Biochemist: How does a nanobody grip a surface where greasy side chains lie among charged ones, and any buried polar group must give up its water? Our target is a bacterial protein known simply as a conserved protein.

Target: MGCMSETTVTKNDQQSRYEAYIGGELAGFAEFRREGDVIVMPHTETFEAFSGKGVGSALARFALDDIACQNLSVRPDCTFIKGWLDKHPDHPVNVI

Starting nanobody: QWQLVESGGGLVQAGGSLRLSCTASGFTSSIYIAGWYRQTAGNEREWVALISSKGRAFYADSVKGRFTISRDNAKNTVYLQMNSLKPEDTAVYYCTAYIPDSSGRLKRYWGQGTPVTVSS

The predicted pose of the binder on its target:
């Protein structure tokens, strides 16, 4: 059980979302869609059963690192991602 | 068993230098994106540097001009050269790497952390 408590974050291109798993269970996700050179992130959800485990931050760090390194911009329509960016102004992603 | 193996930390005086290494071991794929984060007690991990698959580097403003991230793809290794170190650079440094799994999905991995202490 201890070895399965680790948070794993993956990119699911087929469902157009970043996903976080804890113990093999989906703990949250951050949706994306591509509009030209901009990645729109309209919705982020973290499930109550995994509250307080940093799931939202893990999703944001993974997604924004990925977007920045693809040389794309992000439009954070989701308040969680927008709030994360406000708290991390040094992150290299270009925000629209 | 796969892991990110970190090395190179320790105690150094202000103005000094350290080089951190992070080697991806036991993976079937190469590192796609890698980076370094750091953490002080009671705080979230703070982004320090990222390096893309093609070698483009990005830095936090607090380390620009002092830190250099690089990669050696043949060794599946990422480096952080830290120069002109300041006491405020004291933290546990975490390597992170984004590596495709067997299905091609990108997954994020963390190293175990490397303590760096910069004395004044």
């Amino acid at each position: 059980m201890g070895c399965m408590s680790e948070t794993t974050v993956t990119k699911n291109d087929q469902q157009s979302r970043y996903e976080a798993y804890i113990g093999g269970e989906l703990a949250g996700f951050a949706e994306f869609r591509r509009e030209g050179d901009v990645i729109v992130m309209p919705h982020t959800e973290t499930f109550e059963a995994f509250s307080g485990k940093g799931v939202g931050s893990a999703l944001a760090r993974f997604a924004l690192d990925d977007i920045a390194c693809q040389n794309l911009s992000v439009r954070p329509d989701c308040t969680f991602i927008k709030g994360w960016l406000d708290k991390h102004p040094d992150h290299p992603v270009n925000v629209i | 068993q796969w892991q990110l193996v970190e090395s190179g930390g320790g105690l150094v005086q202000a103005g000094g230098s350290l080089r951190l290494s992070c080697t991806a071991s036991g993976f079937t794929s190469s590192i796609y994106i890698a980076g370094w984060y750091r953490q002080t007690a009671g705080n979230e991990r703070e982004w320090v540097a990222l390096i893309s698959s093609k070698g483009r580097a990005f830095y936090a403003d607090s380390v620009k001009g002092r830190f250099t991230i690089s990669r050696d793809n043949a060794k599946n290794t990422v480096y952080l050269q830290m120069n002109s170190l300041k006491p405020e650079d004291t933290a546990v440094y975490y390597c992170t790497a984004y590596i495709p799994d067997s299905s091609g999905r990108l997954k994020r991995y963390w190293g175990q952390g490397t303590p760096v202490t910069v004395s004044s």

Structural biologist: All structures and outcomes here are computed predictions, with nothing measured at the bench. Numbering runs sequentially along each chain, without an antibody scheme. The starting nanobody has no reliable placement on the target.

Biochemist: What does tyrosine in place of Phe58, in the binder's CDR2, do?

Structural biologist: The modelled interaction gets weaker. The ring gains a hydroxyl, but neither version docks convincingly, so contacts cannot tell us why.

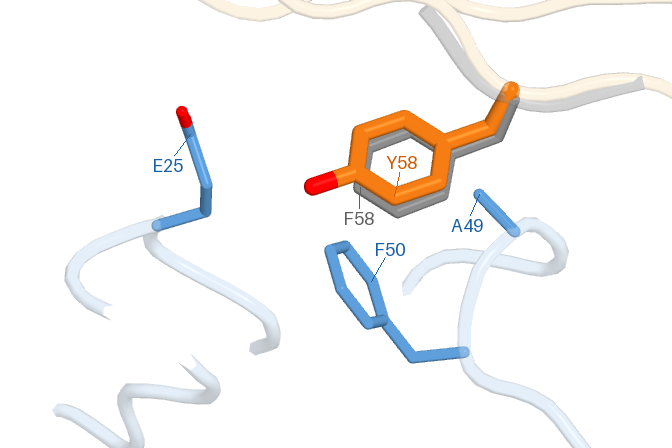
Tyrosine (orange) in place of Phe58 (gray), with target Glu25, Ala49 and Phe50 (blue), the old binder overlaid on the new pose. Dashes in these pictures mark polar contacts in a single prediction; the discussion ignores those that don't recur across predictions.

Biochemist: And arginine in place of Tyr98, in CDR3?

Structural biologist: The modelled interface deteriorates. An aromatic ring gives way to a flexible cation, and the pose remains uncertain.

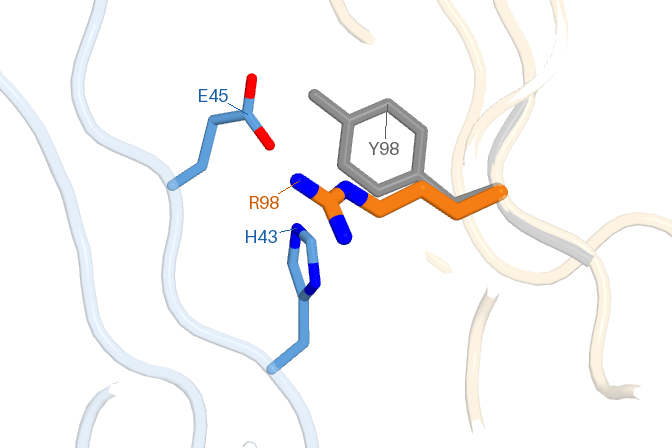
Arginine in place of Tyr98, overlaid in the new pose, with target His43 and Glu45.

Biochemist: Isoleucine in place of Leu50, in CDR2?

Structural biologist: That weakens the modelled interaction. The branch moves closer to the backbone, but there is no trustworthy pose to interpret.

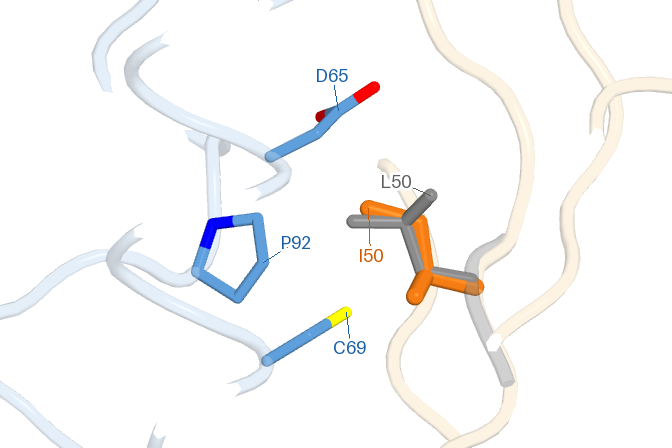
Isoleucine in place of Leu50, with target Asp65, Cys69 and Pro92.

Biochemist: What about proline in place of Ile33, in CDR1?

Structural biologist: The predicted interaction is weaker. Proline removes a backbone NH and restricts the loop, though without a settled pose the cause stays open.

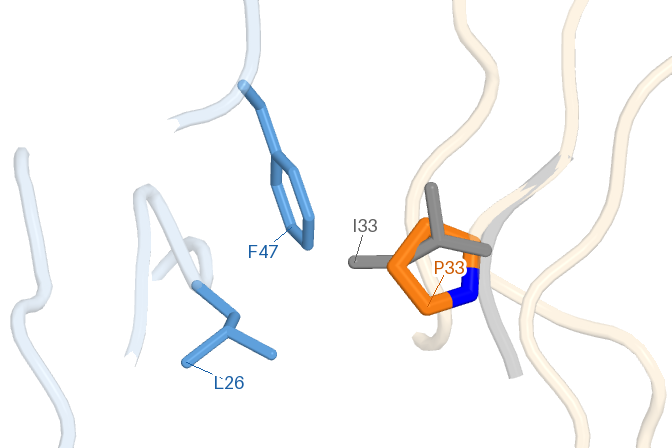
Proline in place of Ile33, overlaid in the new pose, with target Leu26 and Phe47.

Biochemist: Tyrosine in place of Arg56, in CDR2?

Structural biologist: This mutant's modelled interface deteriorates too. It trades a positive charge for a ring and finds no definite site.

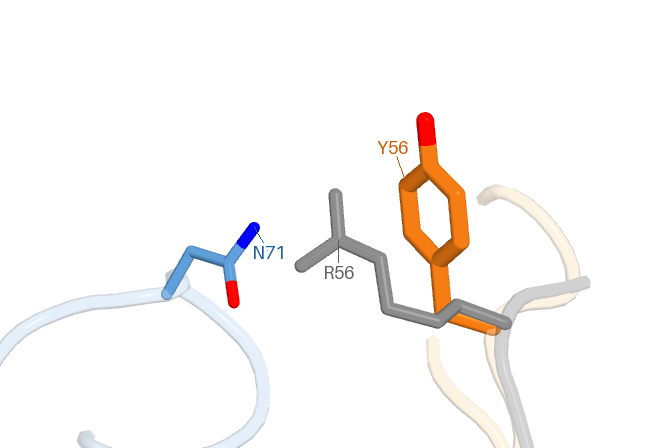
Tyrosine in place of Arg56, with target Asn71.

Biochemist: Aspartate in place of Tyr32, in CDR1?

Structural biologist: Again the modelled interaction weakens. A short acid replaces a broad ring, with no dependable contacts to compare. The starting sequence remains the working design.

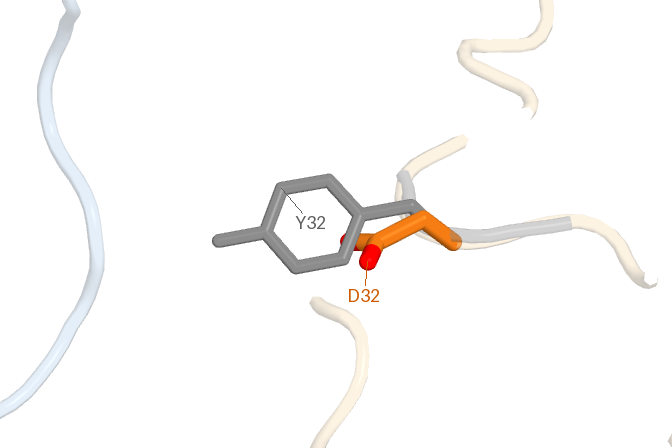
Aspartate in place of Tyr32, overlaid in the new pose, with no target residue close enough to draw.

Biochemist: How about asparagine in place of Leu106, in CDR3?

Structural biologist: The modelled interaction gets stronger, and a credible pose appears. Asn106 lies against target Phe62 and pairs backbone to backbone with Val9, on a target strand. Its side chain also hydrogen-bonds to the Val9 backbone, which leucine's cannot do, and this may anchor the loop. This mutant becomes the working design.

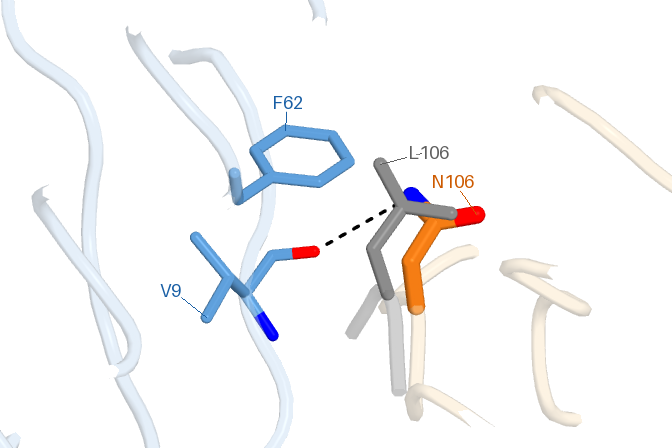
Asparagine in place of Leu106, overlaid in the new pose, with target Val9 and Phe62.

Biochemist: On that background, leucine in place of Tyr98?

Structural biologist: The modelled interface deteriorates sharply. Tyr98 rests against Phe62 and hydrogen-bonds to Asp65, both on a target helix, whereas with leucine the placement becomes unreliable. The ring, its hydroxyl or both probably help seat the binder, so tyrosine stays.

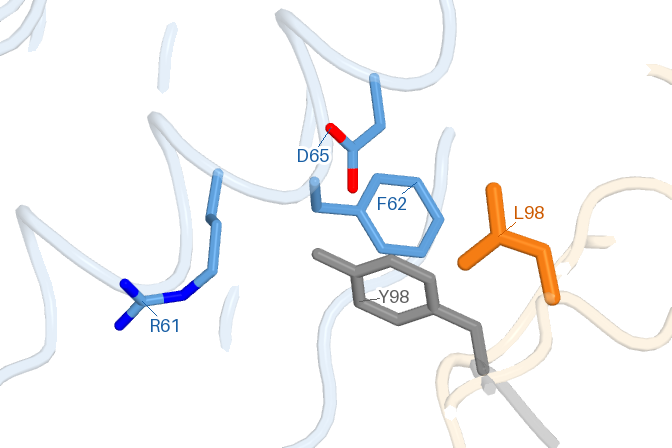
Leucine in place of Tyr98, with target Arg61, Phe62 and Asp65.

Biochemist: Phenylalanine in place of Ser52, in CDR2?

Structural biologist: The modelled interaction becomes much weaker. Serine fits against target Cys69, while the mutant has no convincing pose. There is probably too little room for a ring, and Ser52 is retained.

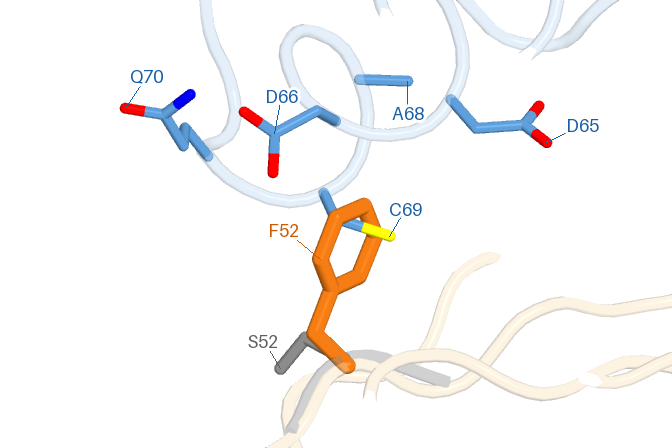
Phenylalanine in place of Ser52, laid onto the earlier pose, with target Asp65, Asp66, Ala68, Cys69 and Gln70.

Biochemist: What happens with threonine in place of Lys107, in CDR3?

Structural biologist: The modelled interface improves greatly. Lysine forms a salt bridge with target Glu6, whereas threonine only grazes Glu6 and Thr8. Meanwhile, binder Tyr98 gains contact with target Val9. Threonine favors an extended backbone, which might settle the loop beside the target strand, but the contacts alone hardly explain so large a gain. Thr107 joins the working design.

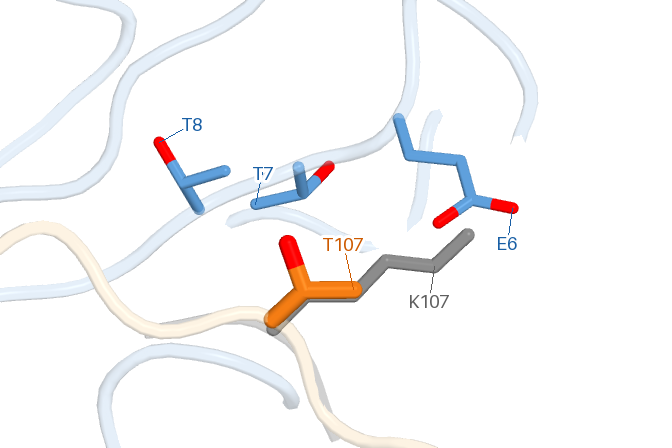
Threonine in place of Lys107, with target Glu6, Thr7 and Thr8.

Biochemist: Serine in place of Arg105, in the same loop?

Structural biologist: The predicted interaction weakens. Arginine stretches across target Thr10 and Tyr21, while serine merely brushes Thr8, Val9 and Thr10. Target Val9 also loses its contact with binder Tyr98 and its bond to the Asn106 side chain. The long side chain seems to support its neighbours, and Arg105 stays.

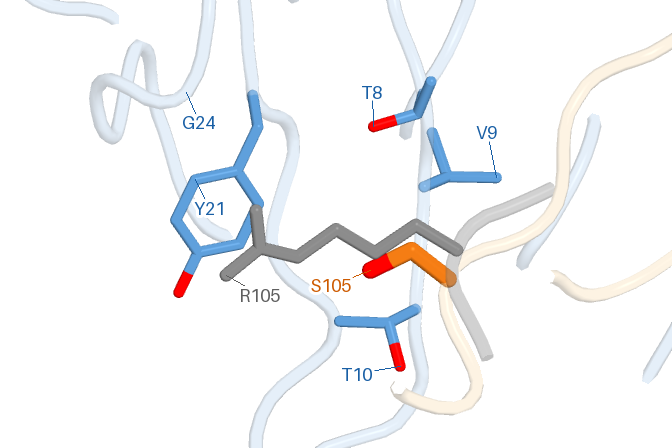
Serine in place of Arg105, with target Thr8, Val9, Thr10 and Tyr21.

Biochemist: Isoleucine in place of Asn106?

Structural biologist: The modelled interface deteriorates. Isoleucine keeps the backbone pairing with target Val9 and the contact with Phe62, but offers no side-chain hydrogen bond. Binder Ile33, Tyr98 and Gly104 lose contacts with target Asp66, Val9 and Thr10 respectively, and binder Asp61 approaches the like-charged target Asp90. The amide appears to keep the wider interface aligned, so Asn106 remains.

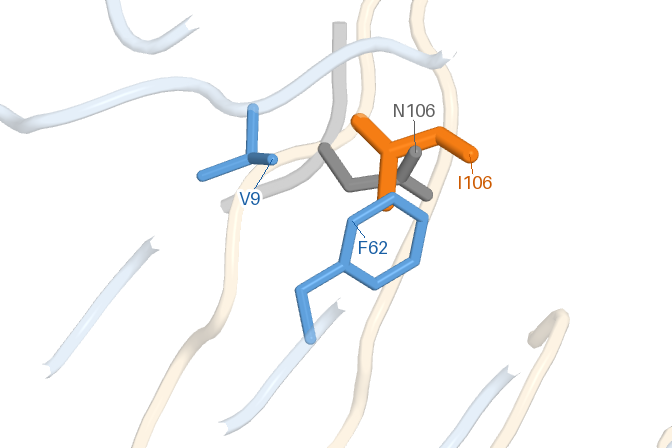
Isoleucine in place of Asn106, with target Val9 and Phe62.

Biochemist: And glycine in place of Arg108, also in CDR3?

Structural biologist: The modelled interaction is essentially unchanged. Arg108 presses against target Arg61, positive against positive. Glycine removes that pairing and makes a backbone hydrogen bond with target Val9 as the binder shifts. Binder Tyr37 swaps its hydrogen bond from target Arg61 to Asp65, while binder Tyr32 and Ile33 lose packing against target Phe62 and Asp66. Gains and losses may cancel, and the working design stands.

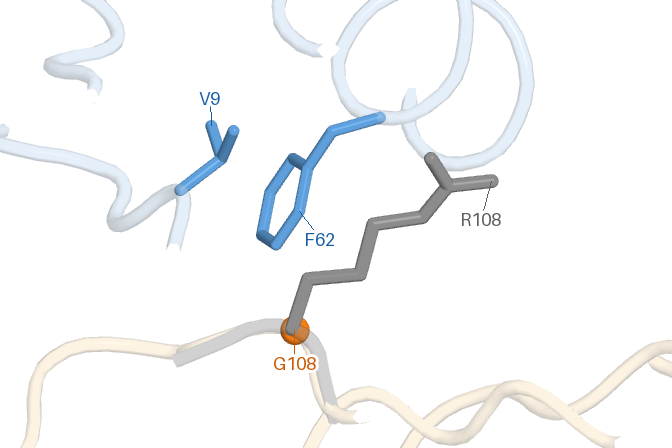
Glycine in place of Arg108, overlaid in the new pose, with target Val9 and Phe62.

Biochemist: Glutamate in place of Arg108?

Structural biologist: That strengthens the modelled interaction. Glu108 forms a salt bridge with target Arg61 and a backbone hydrogen bond with Ser5. Binder Tyr37 loses its bond to Arg61, but binder Thr107 and Tyr109 now meet target Met4, and framework Trp110 pairs with the backbone of target Cys3. Turning repulsion into attraction plausibly helps this stretch lie along the target's N-terminus. Glu108 is carried forward.

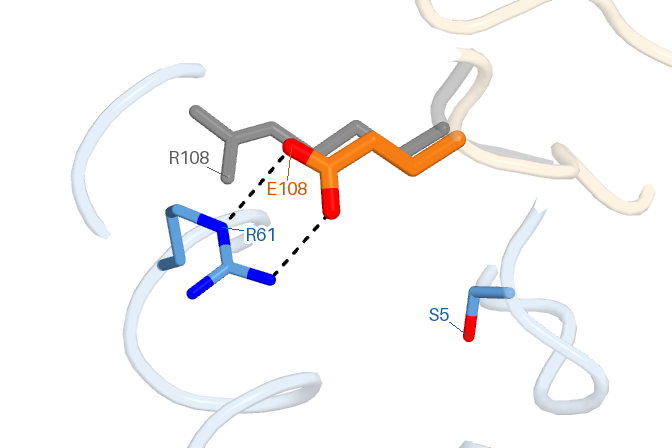
Glutamate in place of Arg108, with target Ser5 and Arg61.

Biochemist: What about tyrosine in place of Arg105?

Structural biologist: The modelled interface holds about level. Tyrosine covers target Thr10 and Tyr21 as arginine does, although binder Gln112 loses a hydrogen bond to the backbone of target Met1. Taken with the serine mutant, this suggests that reach and surface matter more here than charge. The working design keeps arginine.

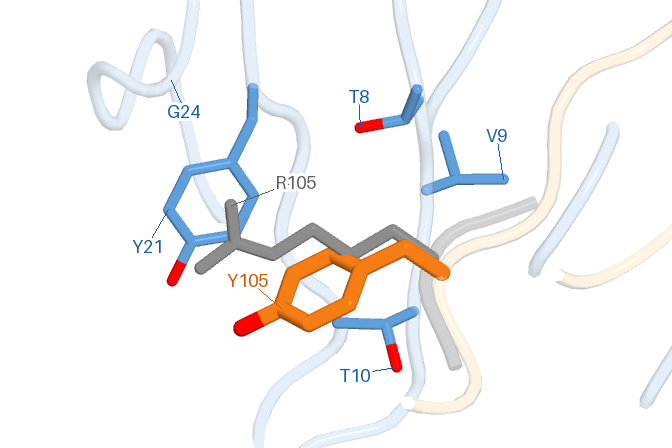
Tyrosine in place of Arg105, with target Thr8, Val9, Thr10 and Tyr21.

Biochemist: And leucine in place of Asn106, on this background?

Structural biologist: The modelled interaction gets weaker. Leucine still touches target Phe62, but the side-chain hydrogen bond disappears and the backbone pairing slips from Val9 to Lys11. In the shifted pose, framework Tyr37 and Glu44 gain bonds to target Asp65 and His88, while CDR1 loses contacts with target Phe62, Asp65 and Asp66. As with isoleucine, the inference is that the amide helps hold the alignment, so asparagine stays.

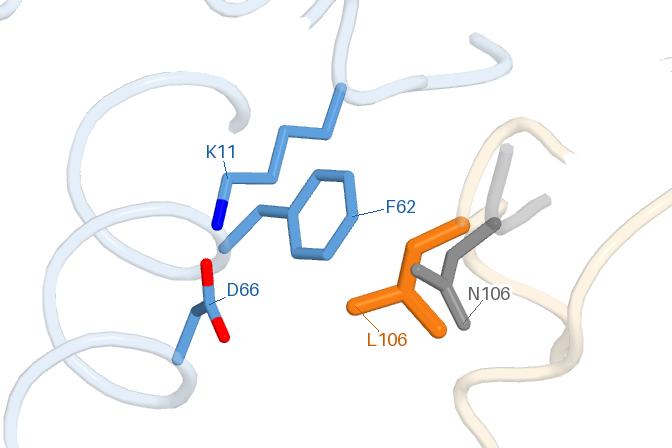
Leucine in place of Asn106, overlaid in the new pose, with target Lys11, Phe62 and Asp66.

Biochemist: Which design comes out best overall?

Structural biologist: The one carrying Asn106, Thr107 and Glu108. Its modelled interaction is far stronger than the starting nanobody's, and its interface is predicted with confidence.

Final nanobody: QWQLVESGGGLVQAGGSLRLSCTASGFTSSIYIAGWYRQTAGNEREWVALISSKGRAFYADSVKGRFTISRDNAKNTVYLQMNSLKPEDTAVYYCTAYIPDSSGRNTEYWGQGTPVTVSS

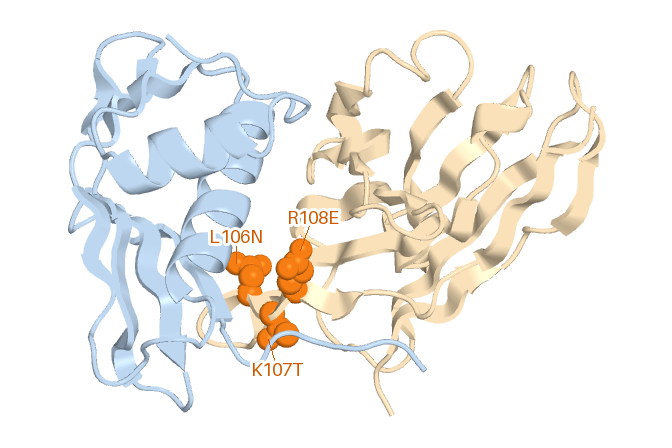
The whole final complex, with the target pale blue, the binder pale orange and the side chains that differ from the start as orange spheres.

Biochemist: So what does this target want from a binder?

Structural biologist: The predictions favor a CDR3 that runs along the target's N-terminal segment, making backbone hydrogen bonds. In that loop they favor asparagine at 106 to bond with target Val9, threonine over lysine at 107, and an acid at 108 facing target Arg61. Binder position 105 suits a large side chain, arginine or tyrosine, over target Thr10 and Tyr21, and position 98 suits tyrosine against target Val9 and Phe62.

Binder Tyr32, Ile33, Leu50, Phe58 and a small residue at 52 cover the target helix from Phe62 to Cys69, and binder Arg56 bonds to target Asn71. Except at 52, those preferences are less certain, because their mutants lack reliable poses. The predictions argue against bulk at 52, leucine at 98, a short side chain at 105, an aliphatic one at 106, and a positive charge beside target Arg61.